The target is HypA from Limnothrix, a maturation factor that helps deliver nickel to hydrogenases. The design is a 70-residue minibinder.

Target sequence: MHELGITQELVRLALAQAQGAPIRRLGLAVGALSGISTEAIAFCFGPCAMGTALEGAELDITIVPGRARCHHCGRDFPLDDVVGICPHCNSLDWAIEAGQDLILKTLEIIPCA

Starting binder: EPIFRIIIELMEGEIVFRVFDDDRPDEYLELYVSGGRVVRFRARTDDPEVLAEYRAVMERFAPELFAQLQ

Backbone model:
Amino acid sequence: MHELGITQELVRLALAQAQGAPIRRLGLAVGALSGISTEAIAFCFGPCAMGTALEGAELDITIVPGRARCHHCGRDFPLDDVVGICPHCNSLDWAIEAGQDLILKTLEIIPCA
Amino acid sequence: EPIFRIIIELMEGEIVFRVFDDDRPDEYLELYVSGGRVVRFRARTDDPEVLAEYRAVMERFAPELFAQLQ
Repeated sequence: MHELGITQELVRLALAQAQGAPIRRLGLAVGALSGISTEAIAFCFGPCAMGTALEGAELDITIVPGRARCHHCGRDFPLDDVVGICPHCNSLDWAIEAGQDLILKTLEIIPCA
Repeated sequence: EPIFRIIIELMEGEIVFRVFDDDRPDEYLELYVSGGRVVRFRARTDDPEVLAEYRAVMERFAPELFAQLQ
């Protein structure tokens, strides 16, 4: 299950940023077009965080909607699937602008005494 | 016995640290870091004692950022 590996990498990255301080909350942005199951990430997080500075931390997941921009007419439009044409001018010349990535956005930490 | 918080916001090419007392979240100090260097500060308090306190918390947490400012 690739979400387990993704979750393990998220934990590793967060721990590196926190420099040993306890982490209270992680903010994660997941693109709607990424193919990543947010439920699977949430399920894996507790076990992956156990015994680390992330133990007991809240995981705050935000879904980033898919968006594209047409290179022919310059308009942006919502995108539910990676297949289609610009709804404004029917061009095939567009690119995904948002919704493909998984990004660790924020950490809330309690600095050690 | 204040409890301090640091929120780290990760952006492309920039990291923002926001430090504040848990009891006063609207009064904070932000450090904007690019290339391992603090490039900007932003403060939401005029109290120099509060700013000194927040700066001390950040110096303890990430001393390397402050060594580069000198």

The site centers on the target's strand from Leu104 to Ile109 and its tail from Ile110 to Ala113, with Gln17, Ala18, Gln19 and Arg24 nearby. The binder's first strand pairs with that strand through backbone hydrogen bonds, and its first helix lies alongside. All structures here are computed, and each mutation's effect is inferred from those predictions rather than measured.

Mutated residues are always the binder's, and the partners they contact are the target's. Each candidate is built on and compared with the current lead, initially the starting binder.

What does E64D do to a helix position where Glu64 only grazes the target's Gln19? The calculation shows no real preference, and the lead stays. Asp64 makes no lasting contact, so this position probably contributes little.

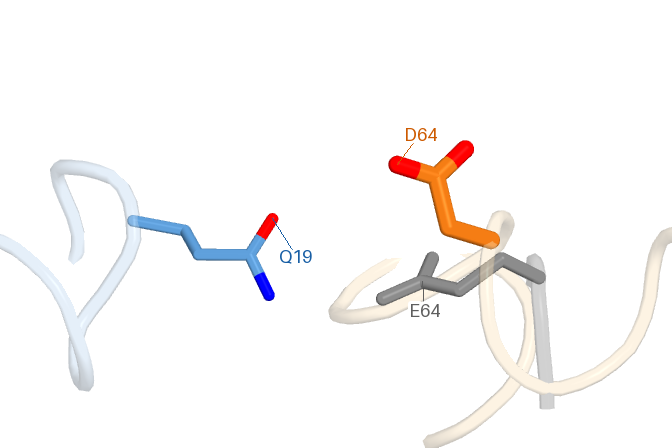
E64D near the target's Gln19, with the old side chain in gray, the new one in orange and target residues in blue. Dashes in these pictures mark polar contacts in a single prediction; only those that persist from model to model count as bonds in the text.

How does I8K/L10Q/F61V fare? Ile8 rests on the target's Leu107, Leu10 on Gln17, Leu104 and Leu107, and the helix residue Phe61 on Ala18 and Ile109. The candidate is predicted to destabilize the complex greatly, and no reliable binding arrangement emerges. Three hydrophobic contacts become polar or smaller at once, a plausible cause, though their shares cannot be separated.

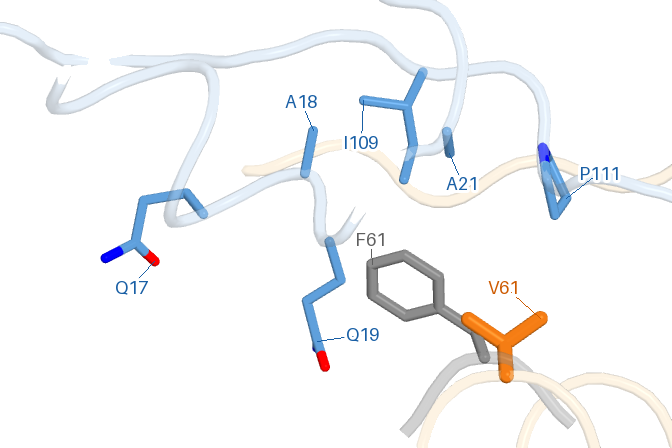
F61V, laid onto the earlier design's pose, near the target's Ala18 and Ile109.

What about L10E alone, at the strand position that meets the target's Gln17, Leu104 and Leu107? It is a poorer predicted binder, again with no dependable placement on the target. A carboxylate is costly to shield from water, so it probably suits those two leucines badly.

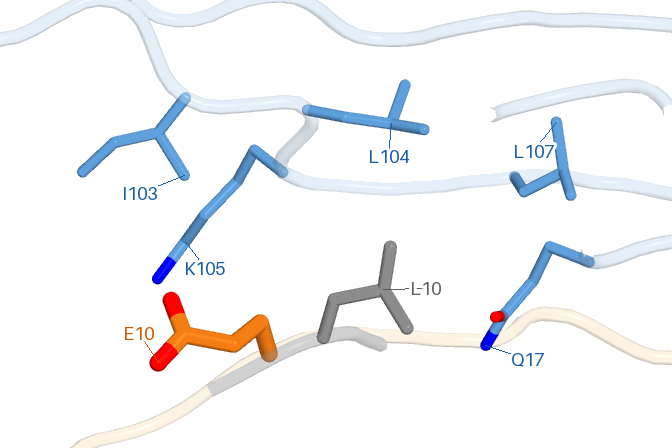
L10E beside the target's Gln17, Leu104 and Leu107.

Where does L10I/R60Y/A62V land? Besides Leu10, it replaces Arg60, which hydrogen-bonds to the backbone of the target's Ala113, and Ala62, a loop residue brushing Gln19. The calculation disfavors it. Ile10 keeps Leu104 and the backbone bond to Lys105 but loses Gln17 and Leu107. Tyr60 has no stable partner, and Val62 still just brushes Gln19. Either the thinner packing or the missing hydrogen bond could be responsible.

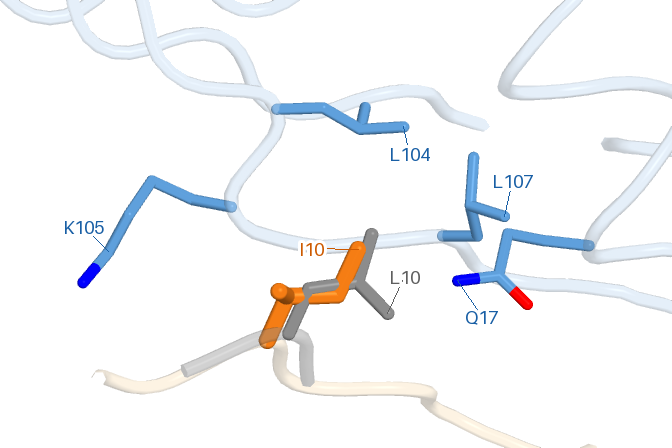
L10I with the target's Gln17, Leu104, Lys105 and Leu107.

Does I6V make a difference? Ile6, in the first strand, lies against the target's Ile109 and Pro111 and forms a backbone bond with Ile109. The mutation is predicted to destabilize the complex. Val6 keeps the same partners, so the contacts offer no clear explanation, although with one carbon fewer it may fill the space less well.

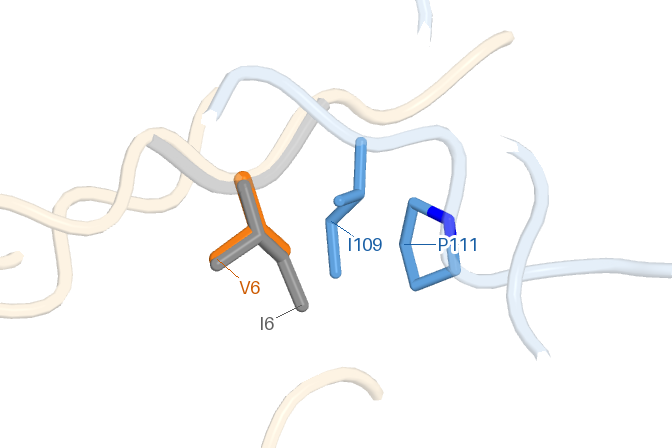
I6V against the target's Ile109 and Pro111.

What follows from R5H? Arg5, on the same strand, forms a salt bridge with the target's Glu108 and lies against Ile110 and the like-charged Arg24. Predicted binding is about the same, so the lead stands. His5 hydrogen-bonds to Glu108 and still touches Arg24 and Ile110, while the binder's Val57 leaves Pro111. Giving up an attraction and a repulsion together may roughly cancel out.

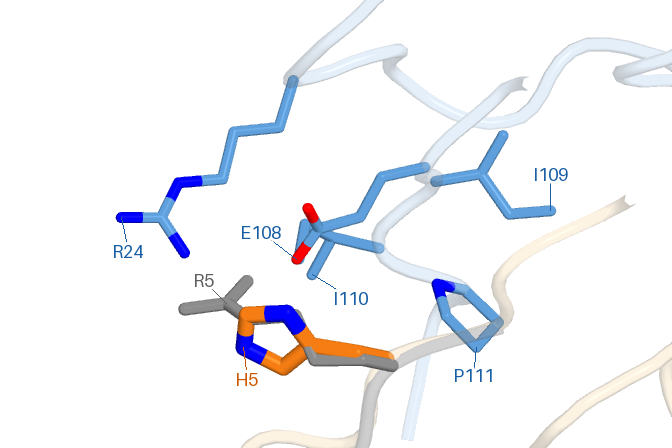
R5H among the target's Arg24, Glu108 and Ile110.

How does the complex respond to I3P, in the binder's opening loop, where Ile3 hardly reaches the target's Ile110? This candidate is favored by the calculation and becomes the current lead. Pro3 has no lasting contact itself, but other binder residues shift: Phe4 gains Pro111, Ile8 gains Ile109, Ile6 loses its packing on Ile109, and Arg5 its packing on Glu108. Asp22 also nears the like-charged Glu108. Proline restricts the backbone and may help position the strand that follows.

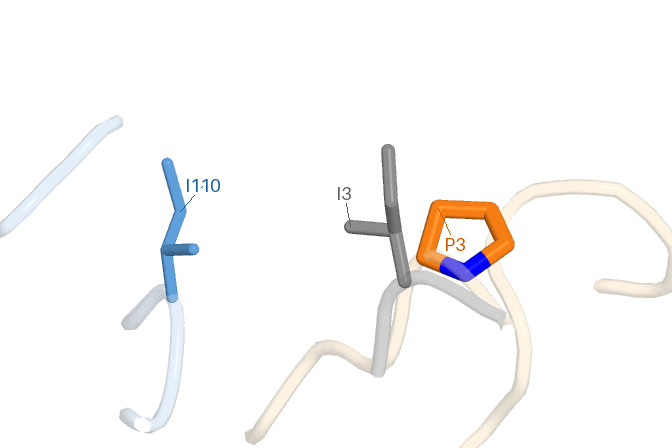
I3P near the target's Ile110.

What happens with I8M/L10F/F17Y? In the lead, Ile8 touches the target's Leu107 and Ile109, Leu10 now packs only against Leu104, and the binder's Phe17, in its second strand, is away from the interface. The result is a better predicted binder, and all three mutations carry forward. Met8 adds the target's Gln17, Phe10 spreads over Gln17, Leu104, Thr106 and Leu107, and Tyr17 stays clear. The binder's Ile6 regains Ile109, while its Arg5 loses the salt bridge. Fuller coverage of the hydrophobic patch is the likely gain, but no single mutation can be credited.

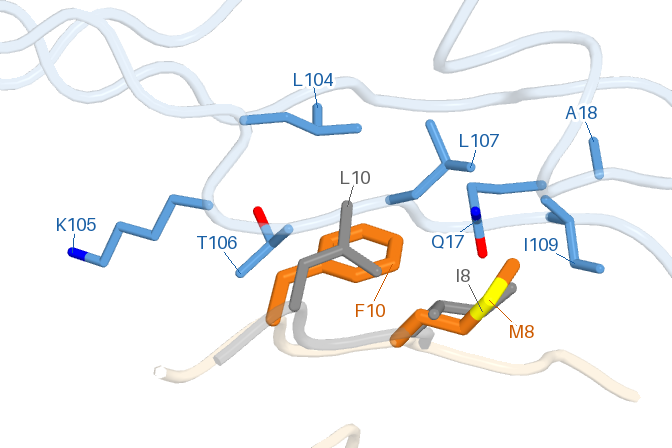
L10F and I8M with the target's Gln17, Leu104, Thr106, Leu107 and Ile109.

What comes of F4V, where the strand residue Phe4 now lightly touches the target's Ile109, Ile110 and Pro111? It is strongly disfavored by the calculation. Val4 still skims Ile110 and Pro111, and the binder's Arg5 even recovers its bridge to Glu108. These contacts do not explain so large a drop; perhaps the ring supports the binder's own fold.

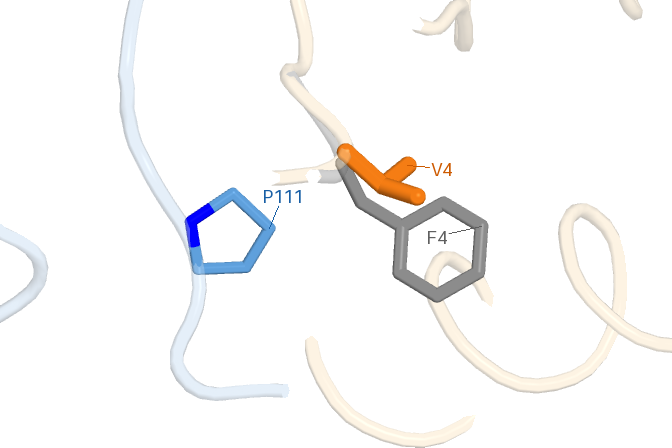
F4V beside the target's Pro111.

And E9K, which reverses the charge of a strand residue resting on the target's Thr106? The candidate is a far poorer predicted binder, even though the binder's Arg5 bridges to Glu108 again. Lys9 only grazes Lys105 and Thr106. Lost packing and a positive charge close to the target's Lys105 may both hurt.

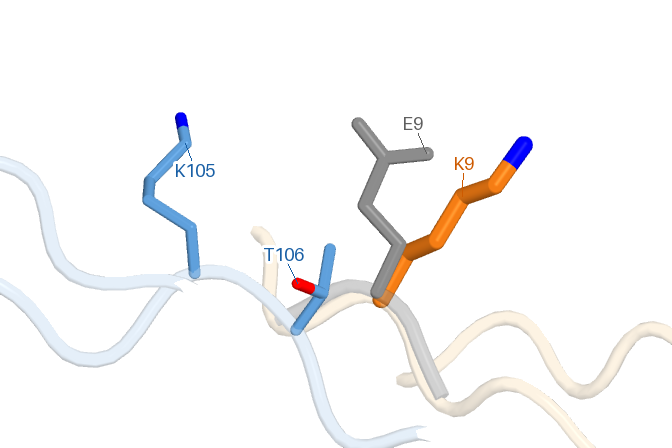
E9K near the target's Lys105 and Thr106.

How does I6L/F10L/D22E compare? Ile6 sits on the target's Ile109 and Pro111, Phe10 covers the patch around Leu104, and the loop residue Asp22 forms a salt bridge with Arg24. Together the mutations are predicted to destabilize the complex severely. Leu6 and Glu22 keep those partners, whereas Leu10 loses Gln17, Thr106 and Leu107. That makes the missing ring the main suspect, though it is not tested alone.

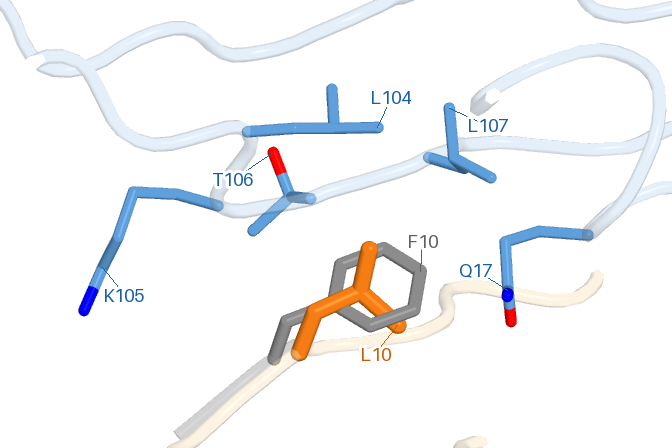
F10L with the target's Gln17, Leu104, Thr106 and Leu107.

What is the effect of M8K/R60K/F61Y? Met8 lies on the target's Gln17, Leu107 and Ile109, Arg60 now just skims Cys112 and Ala113, and Phe61 rests on Ala18 and Ile109. The calculation disfavors the combination. Lys8 hydrogen-bonds to Gln17 but gives up its hydrophobic packing, Lys60 grazes Cys112, and Tyr61 keeps its packing while adding Ala21 and a bond to the Ala18 backbone. The binder's Ile6 and Phe10 each lose a packing partner. The new hydrogen bonds apparently cannot repay the lost nonpolar contact.

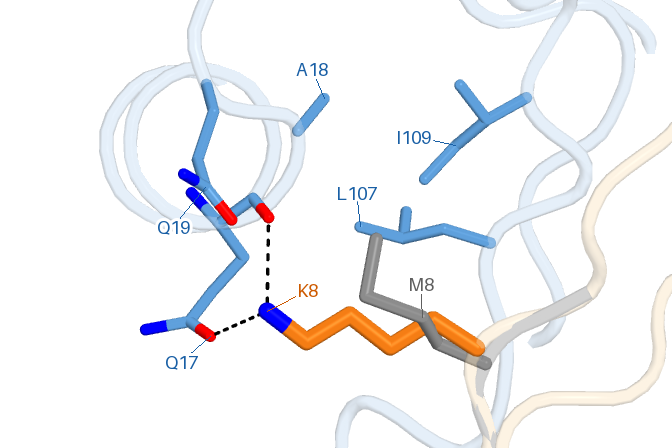
M8K among the target's Gln17, Leu107 and Ile109.

Which way does I6L/I7Y/E64R go? Ile6 meets the target's Ile109 and Pro111, its strand neighbor Ile7 meets Glu108, and Glu64 is at the fringe near Gln19. This is a poorer predicted binder. Leu6 keeps its partners, Tyr7 moves from Glu108 to Thr106, and Arg64 finds no regular contact. A changed fit along the strand seems the likeliest cause, but positions 6 and 7 cannot be disentangled.

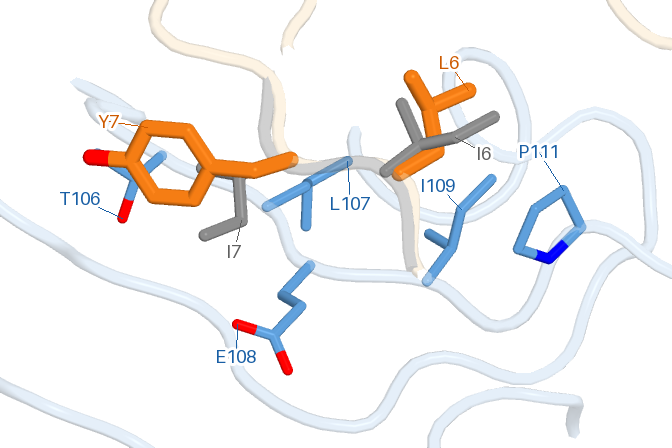
I6L and I7Y along the target's Thr106, Glu108, Ile109 and Pro111.

What does F61Y do by itself, given that Phe61 rests on the target's Ala18 and Ile109? Predicted stability is essentially unchanged, and the lead is kept. Tyr61 holds on to Ile109 and hydrogen-bonds to the backbone of Gln17 and Ala18, seemingly an even trade for the packing on Ala18. This suggests that the trouble with M8K/R60K/F61Y lay mainly in its lysines.

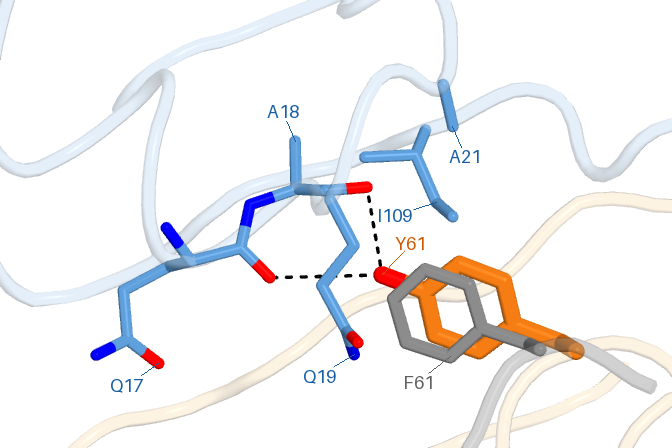
F61Y beside the target's Gln17, Ala18 and Ile109.

Does I7L matter, where Ile7 lies against the target's Glu108? The mutation is predicted to stabilize the complex and joins the current lead. Leu7 touches the same residue, so the contacts leave the gain unexplained. Its different branching may fit the nonpolar stem of the glutamate better.

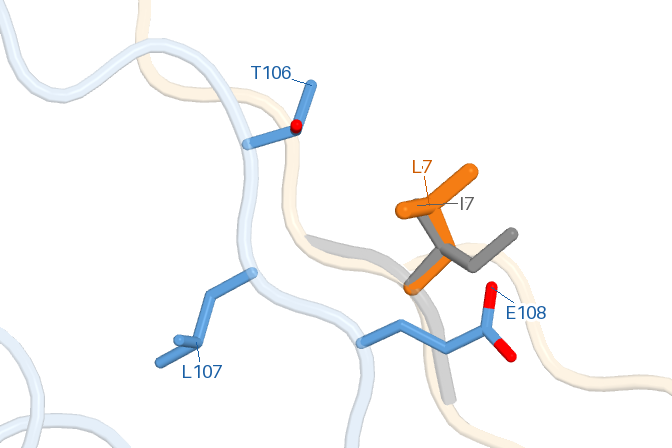
I7L near the target's Thr106, Leu107 and Glu108.

How does F61S play out, with Phe61 now against the target's Ala18, Gln19 and Ile109? It is disfavored by the calculation. Ser61 loses all three and only brushes Pro111 and Cys112, while the binder's Met8 lets go of Gln17 and its Leu7 picks up Thr106. Since tyrosine is tolerated here, the loss probably reflects the absent ring more than the added hydroxyl.

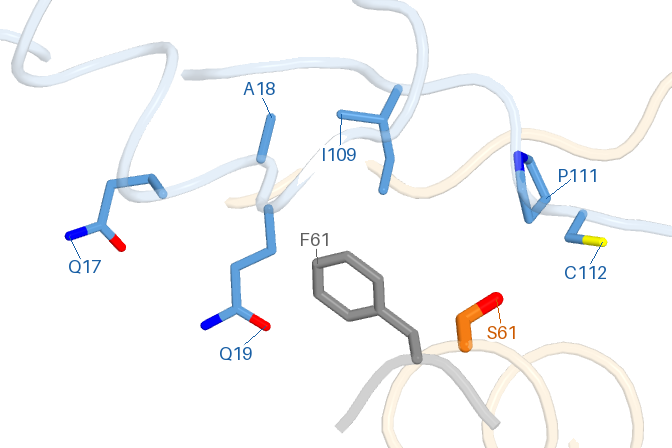
F61S with the target's Ala18, Gln19, Ile109, Pro111 and Cys112.

The best design overall carries I3P/I7L/I8M/L10F/F17Y. It is a far better predicted binder than the start, with a confidently modelled interface.

Final binder: EPPFRILMEFMEGEIVYRVFDDDRPDEYLELYVSGGRVVRFRARTDDPEVLAEYRAVMERFAPELFAQLQ

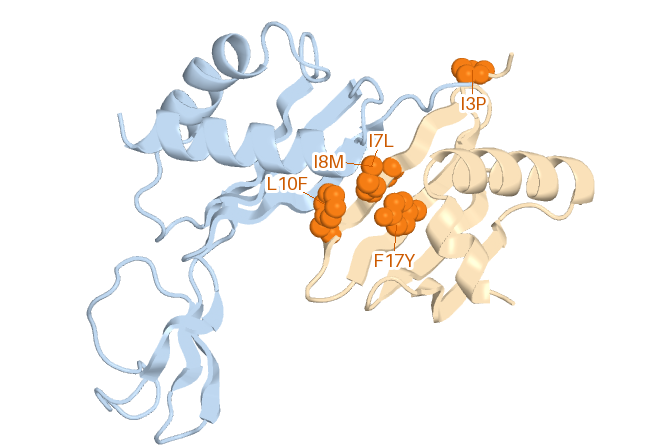
The final complex, with the target in pale blue, the binder in pale orange and side chains that differ from the start as orange spheres.

For this target, the predictions favor a binder strand whose positions 6, 8 and 10 pair with the backbone of the target's Ile109, Leu107 and Lys105 and carry sizable hydrophobic side chains. Isoleucine at 6 does best, as does methionine at 8 together with phenylalanine at 10. Between them, the calculation prefers leucine at 7 and glutamate over lysine at 9. It also favors proline at 3, phenylalanine at 4, and an aromatic ring at 61 over the target's Ile109.

The predictions argue against polar or charged residues at 8 and 10, a positive charge near the target's Lys105, and smaller side chains at 4, 6 and 61. The salt bridge from the binder's Arg5 to the target's Glu108 appears dispensable, and extra hydrogen bonds are not expected to make up for lost hydrophobic packing.